# Editing a nanobody against a Smoothievirus minor tail protein

The surface covered by this nanobody lay across strands and adjoining loops of the Smoothievirus minor tail protein, and mixed charged side chains with aromatic and aliphatic ones. All structures and binding outcomes here came from computation, not measurement.

Target, possibly a single domain: MTAYAQLNHPEVRVDGNYVVPFNDLIGLIPAEVSAGMDLQVRVPRSGLRGLGRVFEIDYYARQLTIDVEWINVEVKA

Starting nanobody: EVQLVESGGGTVQPGGSLRLSCEVSGTIYKINPMGWDRQAPGKQRELVATIFPGGYTNYADSVKGRFAISRDKDKNTVYLEMNNLKPEDTAVYYCDVVLRERRGSRGRRSWGQGTQVTVSS

A model of the two together, with the target as the first chain:
């Protein structure tokens, strides 16, 4: 089982961070997330992947703010 | 401290070409991703092109097939080759990157002063 944050519109940059609604957490629930935690990031549209770090959890807005370091993805030709 | 310097702007006729360059200097751990935005007078700033690690690129629909983004692997330099320029491409173009200045630091979006591109007859 692989837990990750899903980014549905990944090419828009906002202050170097991305906002992930709780419903876009895959394989984990909001109660399992804490500030400073690392999690995998996947972009279904493009296949991009990244290593995310949680900087803020907003329980009223039901979303995370994560910082993503994008990784090289070797794509078959 | 970090500096971004855009260059390559100018005035060209419709159908012309320009090549924009952006060099990022200073104490930098990583830059990921790198890209270009533009803003025309009275309009909202819009994403033009982004390049990610591994060479994945993304373009605004209005520039696909005409613009090409590339990156120098050994330098913190990104390029935008603009071909078949149209009057609607007239804007200030900004190098727009996400920086990390230290290992473990939060990524920070940063952009330069911009370079003017004017397409007119």
């Amino acid at each position: 089982m692989t837990a990750y944050a899903q980014l549905n519109h990944p090419e828009v940059r906002v202050d170097g961070n991305y906002v992930v609604p709780f419903n876009d957490l895959i394989g984990l629930i909001p109660a399992e997330v804490s500030a400073g935690m690392d999690l995998q990031v996947r972009v279904p549209r493009s296949g991009l992947r990244g290593l995310g770090r949680v900087f803020e959890i907003d329980y009223y807005a039901r979303q995370l703010t994560i910082d993503v370091e994008w990784i090289n993805v070797e794509v078959k030709a | 401290e970090v500096q971004l310097v855009e260059s390559g702007g100018g005035t060209v006729q419709p159908g012309g070409s320009l090549r924009l360059s952006c060099e990022v200097s200073g104490t930098i751990y990583k830059i990921n991703p790198m890209g270009w935005d533009r803003q025309a007078p009275g309009k909202q700033r819009e994403l033009v092109a982004t390049i990610f690690p591994g060479g994945y690129t993304n373009y605004a629909d209005s520039v696909k097939g005409r613009f090409a983004i590339s990156r120098d692997k050994d330098k913190n330099t990104v390029y935008l080759e603009m071909n078949n320029l149209k009057p609607e491409d007239t804007a200030v173009y900004y190098c727009d990157v996400v920086l990390r200045e230290r290992r473990g630091s939060r990524g920070r979006r940063s952009w330069g002063q911009g370079t003017q591109v004017t397409v007119s007859s």

Numbering runs sequentially along each chain, without an antibody scheme. Each round edited the parent sequence, meaning the best design up to that point.

## Round 1

Predicted affinity annotation (p.Lys30Asn/p.Pro33Asn/p.Asn58Tyr): no real departure from the parent sequence. Binder position 30 traded a salt bridge with target Glu69 for a hydrogen bond. Position 33 gave up packing against target Arg13 and Trp70 and hydrogen-bonded to Tyr18, while position 58 stayed against target Glu11. Gains and losses may have cancelled, and the edits were not kept.

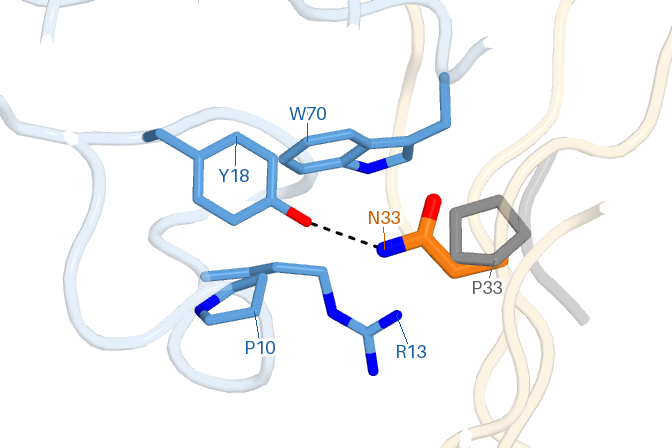
The p.Pro33Asn edit near target Arg13, Tyr18 and Trp70, with the old side chain gray, the new one orange and target residues blue. Dashes in these pictures mark polar contacts in a single prediction; the description keeps to bonds found in a majority of the models.

## Round 2

The binder was altered by p.Phe52Trp/p.Ser105Asn/p.Arg106Ser/p.Gly107Val, and its predicted grip was greatly loosened. No reliable pose emerged. In the parent, Phe52 had rested against target Glu11, Leu48 and Trp70, and Arg106 had reached target Asn17, Phe55 and Asp67. Enlarging one and shortening the other could each have hurt, but the four edits were not separated.

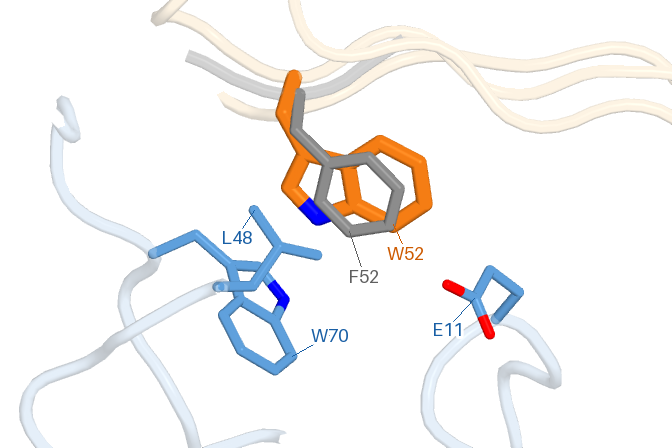
The p.Phe52Trp edit, overlaid on the parent pose, with target Glu11, Leu48 and Trp70.

## Round 3

Versus the parent sequence, p.Thr50Ser/p.Asn58Asp/p.Val98Arg/p.Gly107Asn was predicted to bind far worse. The model could not place this variant with confidence. Judging from the parent, binder Asp58 would have brought negative charge beside target Glu11, and binder Arg98 positive charge beside target Arg13. Repulsion was therefore one plausible cause.

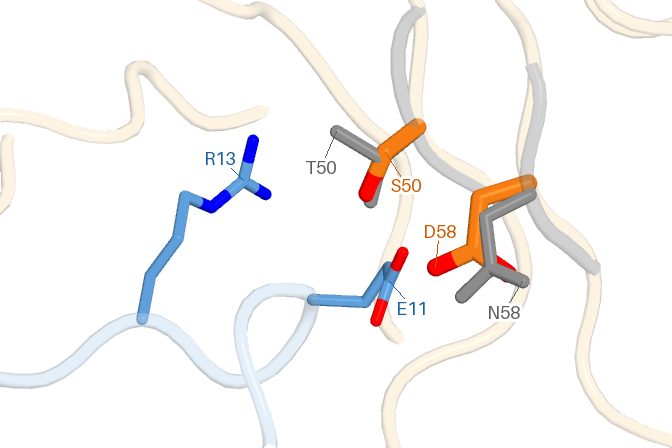
The p.Asn58Asp/p.Thr50Ser edits, overlaid on the parent pose, with target Glu11 and Arg13.

## Round 4

With p.Asp96Ser/p.Gly104Ala/p.Gly107Glu, affinity was expected to decrease sharply. The binding mode became uncertain. Binder Ser96 lacked the charge for the former salt bridge to target Arg13. Binder Glu107 put an acid where the backbone had hydrogen-bonded to target Asp67, itself acidic. Either could have contributed.

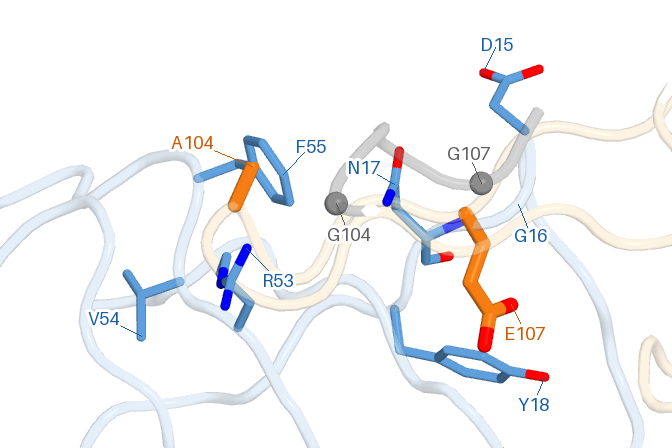
The p.Gly107Glu/p.Gly104Ala edits, overlaid on the parent pose, with target Asp15, Gly16, Arg53 and Phe55.

## Round 5

Predicted affinity annotation (p.Pro53Leu/p.Asp96Val/p.Arg100His/p.Arg109Trp): a large decline from the parent sequence. No trustworthy complex was obtained. The edits removed the binder charges that had paired with target Arg13 and Asp67, at positions 96 and 100 respectively. They also replaced the proline lying against target Trp70 and the arginine bonded to the backbone of target Arg13, leaving several candidate causes.

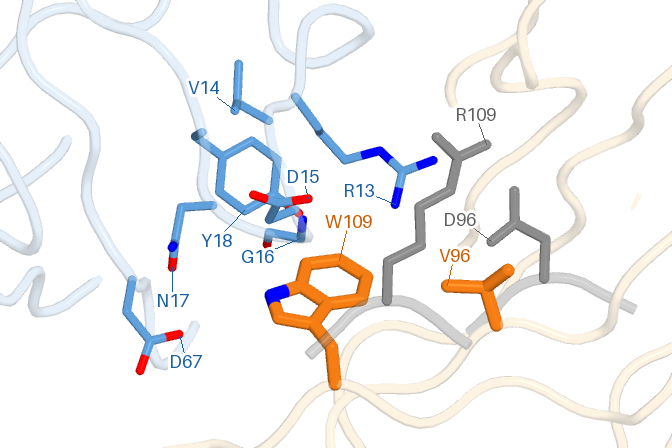
The p.Arg109Trp/p.Asp96Val edits with target Arg13, Asp15 and Tyr18.

## Round 6

The binder was altered by p.Gly54Ser/p.Gly107Arg/p.Arg109Thr, and its modelled grip weakened greatly. Its position on the target was unresolved. Binder Gly54 and Gly107 had made backbone hydrogen bonds to target Asn72 and Asp67, respectively. Arginine may have been too bulky at 107, and binder Thr109 too short to reach the backbone of target Arg13.

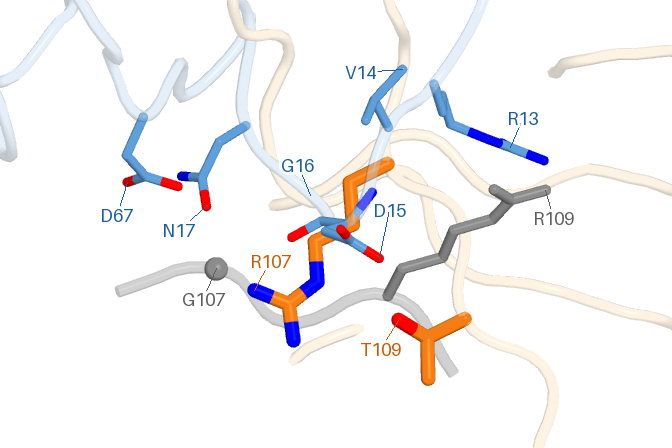
The p.Gly107Arg/p.Arg109Thr edits, overlaid on the parent pose, with target Arg13, Asp15 and Asp67.

## Round 7

Versus the parent sequence, p.Gly54Leu was predicted to bind far worse. No dependable pose was found. Binder Gly54 had hydrogen-bonded to target Asn72 through its backbone, which leucine could in principle also do, so the contacts did not explain the loss in this parent.

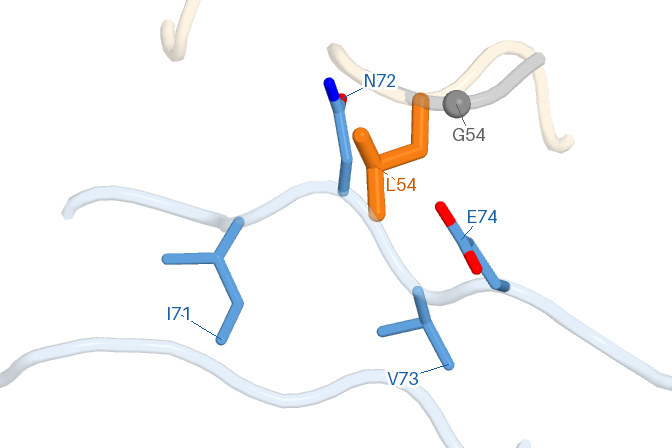
The p.Gly54Leu edit, overlaid on the parent pose, with target Ile71, Asn72 and Val73.

## Round 8

With p.Tyr56Asn, affinity was expected to decrease. The variant could not be positioned reliably. The binder's tyrosine ring had covered target Ser46 and Leu48, and a small polar amide probably could not supply the same nonpolar surface.

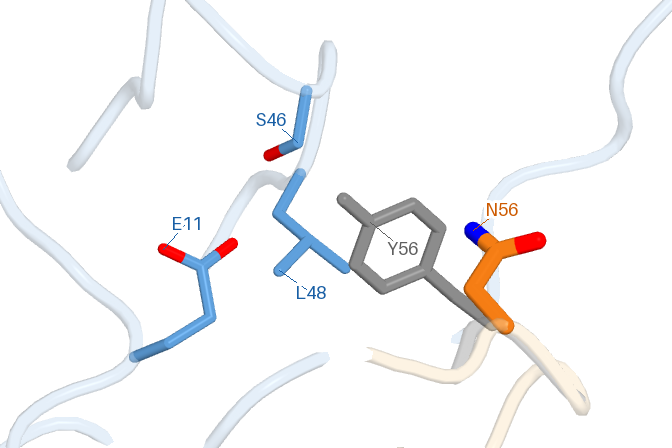
The p.Tyr56Asn edit, overlaid on the parent pose, with target Glu11, Ser46 and Leu48.

## Round 9

Predicted affinity annotation (p.Arg100Leu): a steep decline from the parent sequence. The pose was again uncertain. Binder Arg100 had formed a salt bridge with target Asp67 and lain along Glu69. This single edit suggested that the acidic patch needed a long, positively charged partner, which leucine could not provide.

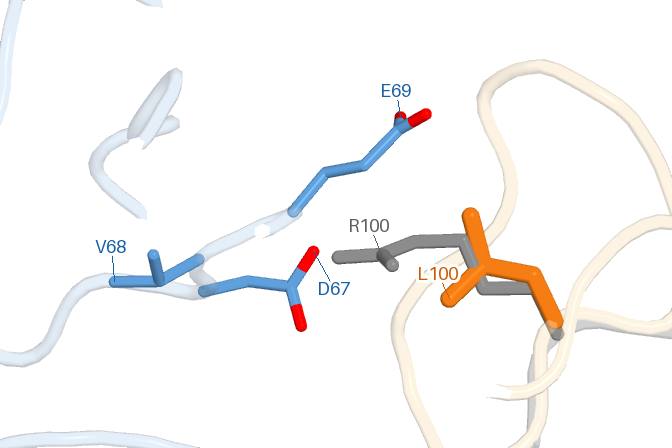
The p.Arg100Leu edit, overlaid on the parent pose, with target Asp67, Val68 and Glu69.

## Round 10

The binder was altered by p.Val98Thr, and its predicted grip was tightened. Binder Val98 had simply rested against target Arg13 and Gly16. Threonine, similar in shape but bearing a hydroxyl, hydrogen-bonded to Arg13, the likely source of the gain. Binder Pro53, Tyr56 and Arg109 also picked up packing contacts. This variant became the parent sequence.

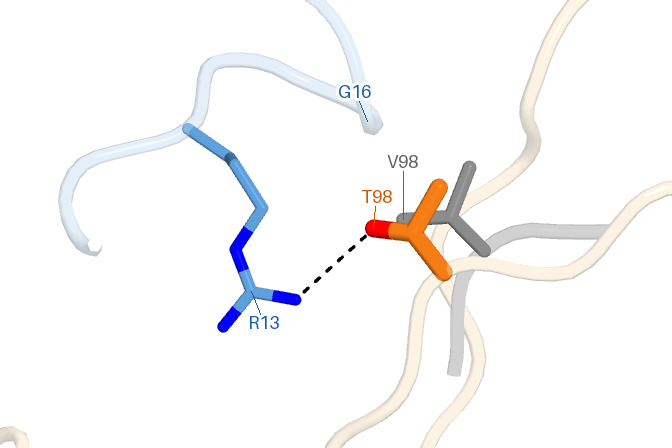
The p.Val98Thr edit with target Arg13 and Gly16.

## Round 11

Versus the parent sequence, p.Lys30Arg/p.Asn32Asp/p.Asn58Thr was predicted to bind better. Binder Arg30 kept the salt bridge to target Glu69, packed against it and hydrogen-bonded to the backbone of Trp70. Binder position 32 lost its own bond to that backbone but still touched Trp70, and Thr58 stayed against target Glu11. Arginine's broader hydrogen-bonding reach may have helped, though no edit was isolated. All three were carried forward.

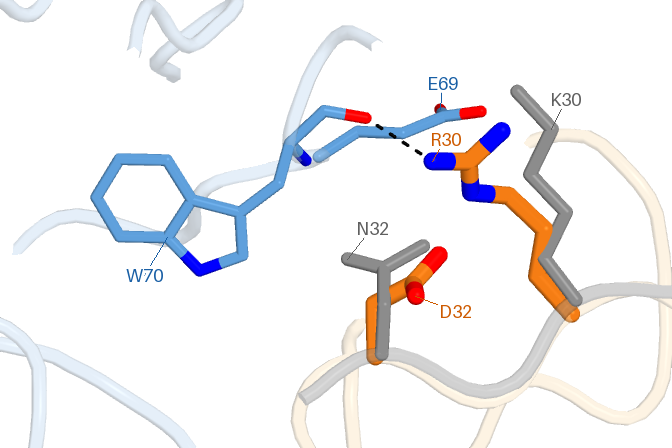
The p.Lys30Arg/p.Asn32Asp edits with target Glu69 and Trp70.

## Round 12

With p.Phe52Ser/p.Gly54Trp/p.Tyr56Leu/p.Thr98Arg, affinity was expected to fall sharply. No credible pose remained. The binder lost the aromatic rings at 52 and 56, which together had covered target Pro10, Val43, Leu48 and Trp70. Arginine also replaced the threonine bonded to target Arg13. Lost packing and charge repulsion were both plausible.

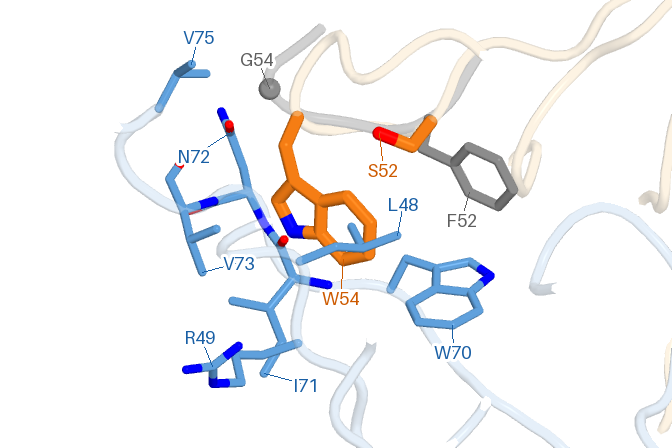
The p.Gly54Trp/p.Phe52Ser edits, overlaid on the parent pose, with target Leu48, Trp70 and Asn72.

## Round 13

Predicted affinity annotation (p.Pro33Gln/p.Gly54Phe/p.Thr98Val): a large decline from the parent sequence. The complex could not be modelled confidently. Binder Pro33 and Thr98 had both engaged target Arg13, and reverting to valine removed the hydrogen-bonding hydroxyl. Binder Phe54 added a large ring where glycine had only grazed target Asn72, Val73 and Val75, and may have crowded them.

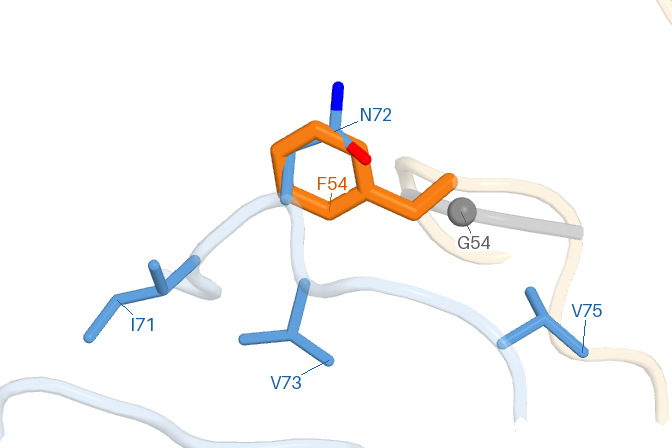
The p.Gly54Phe edit, overlaid on the parent pose, with target Asn72, Val73 and Val75.

## Round 14

The binder was altered by p.Asp96Tyr/p.Thr98Ser/p.Arg106Phe, and its computed grip was greatly loosened. Binder Tyr96 offered target Arg13 a hydrogen bond in place of a salt bridge, while Ser98 made no lasting contact. Binder Phe106 lay against target Arg53 and Asp67, giving up Asn17 and Phe55. New contacts elsewhere, including binder Thr50 bonding to target Arg13, apparently did not compensate.

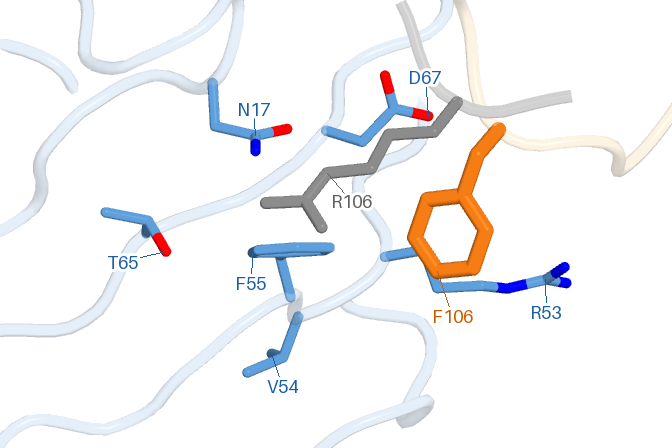
The p.Arg106Phe edit with target Asn17, Arg53, Phe55 and Asp67.

## Round 15

Versus the parent sequence, p.Gly54Leu/p.Leu99Tyr/p.Gly107Ala/p.Arg108Lys was predicted to bind better. Binder Leu54 nestled against target Leu48 and Asn72, and neighboring binder Pro53 also reached Leu48. Binder Ala107 kept the backbone bond to target Asp67 and added packing against Gly16. Binder Tyr99 and Lys108 made no persistent contact. All four edits were kept.

Leucine at 54 had been unfavorable alone in round 7, so its effect seemed to depend on the surrounding sequence. By this round, the parent's Gly54 no longer hydrogen-bonded to target Asn72, perhaps leaving less to lose.

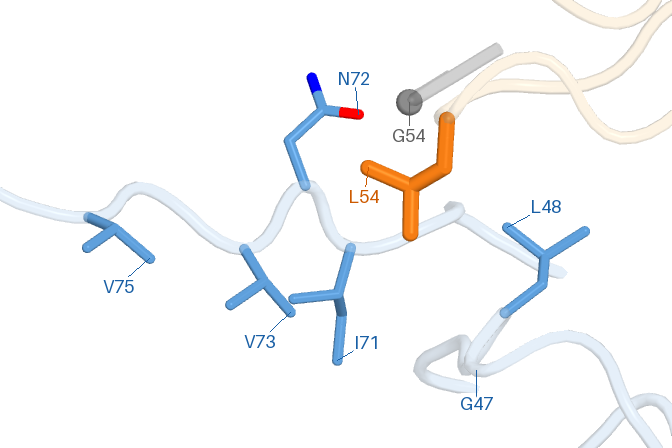
The p.Gly54Leu edit with target Leu48, Asn72 and Val73.

## Round 16

With p.Pro53Ser, affinity was expected to decrease sharply. Binder Pro53 had sat against target Leu48 and Trp70, whereas serine only brushed Asn72. Binder Leu54 also lost contact with target Leu48. Proline probably supplied both nonpolar surface and the loop rigidity that positioned its neighbor. The parent sequence was retained.

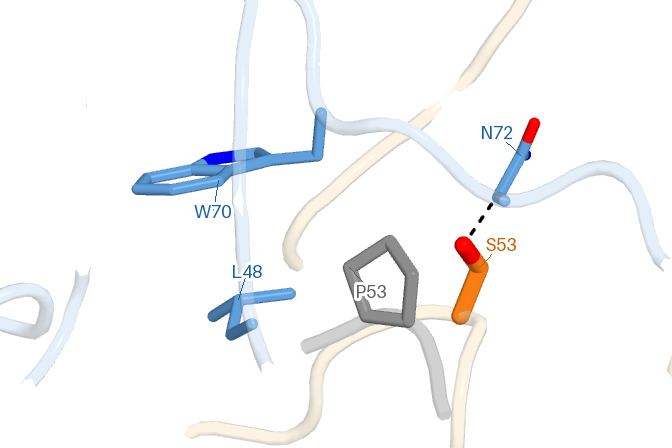
The p.Pro53Ser edit with target Leu48, Trp70 and Asn72.

## What the predictions favor

The best design came from round 15 and combined the edits of rounds 10, 11 and 15. It was predicted to bind far better than the starting nanobody, with a confidently modelled interface.

Best design: EVQLVESGGGTVQPGGSLRLSCEVSGTIYRIDPMGWDRQAPGKQRELVATIFPLGYTTYADSVKGRFAISRDKDKNTVYLEMNNLKPEDTAVYYCDVTYRERRGSRAKRSWGQGTQVTVSS

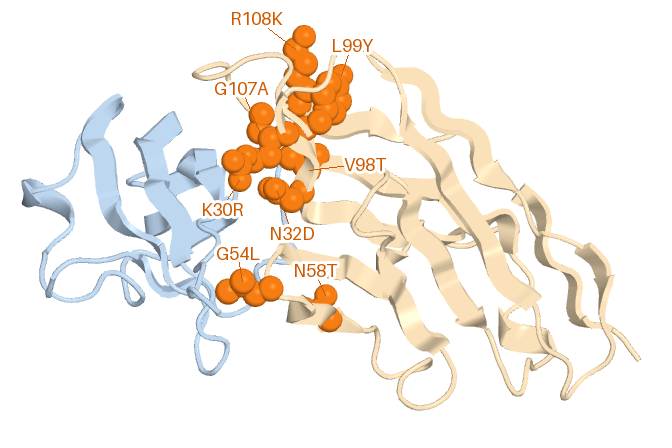
The whole final complex, with the target pale blue, the binder pale orange and side chains that differ from the start as orange spheres.

The predictions favor nonpolar cover over target Leu48 and Trp70, supplied by the binder's CDR2 loop through Phe52, Pro53, Leu54 and Tyr56. Small polar replacements at 53 or 56 were each unfavorable alone. Leu54 was accommodated only in a later sequence, alongside other edits.

Around this patch, the predictions favor complementary polar groups. Target Asp67 and Glu69 paired with binder Arg100 and Arg30, respectively, and leucine at 100 was costly. Target Arg13 paired with an acid at binder position 96 and a threonine hydroxyl at 98, while binder Arg109 bonded to its backbone. Binder Arg106 lay against target Phe55, and a small residue at 107 accompanied the backbone bond to target Asp67.

The predictions argue against removing the charge at binder position 96, placing arginine at 98, putting aromatic rings at 54 or exceeding alanine's size at 107, although each of these was tried only in combination with other edits.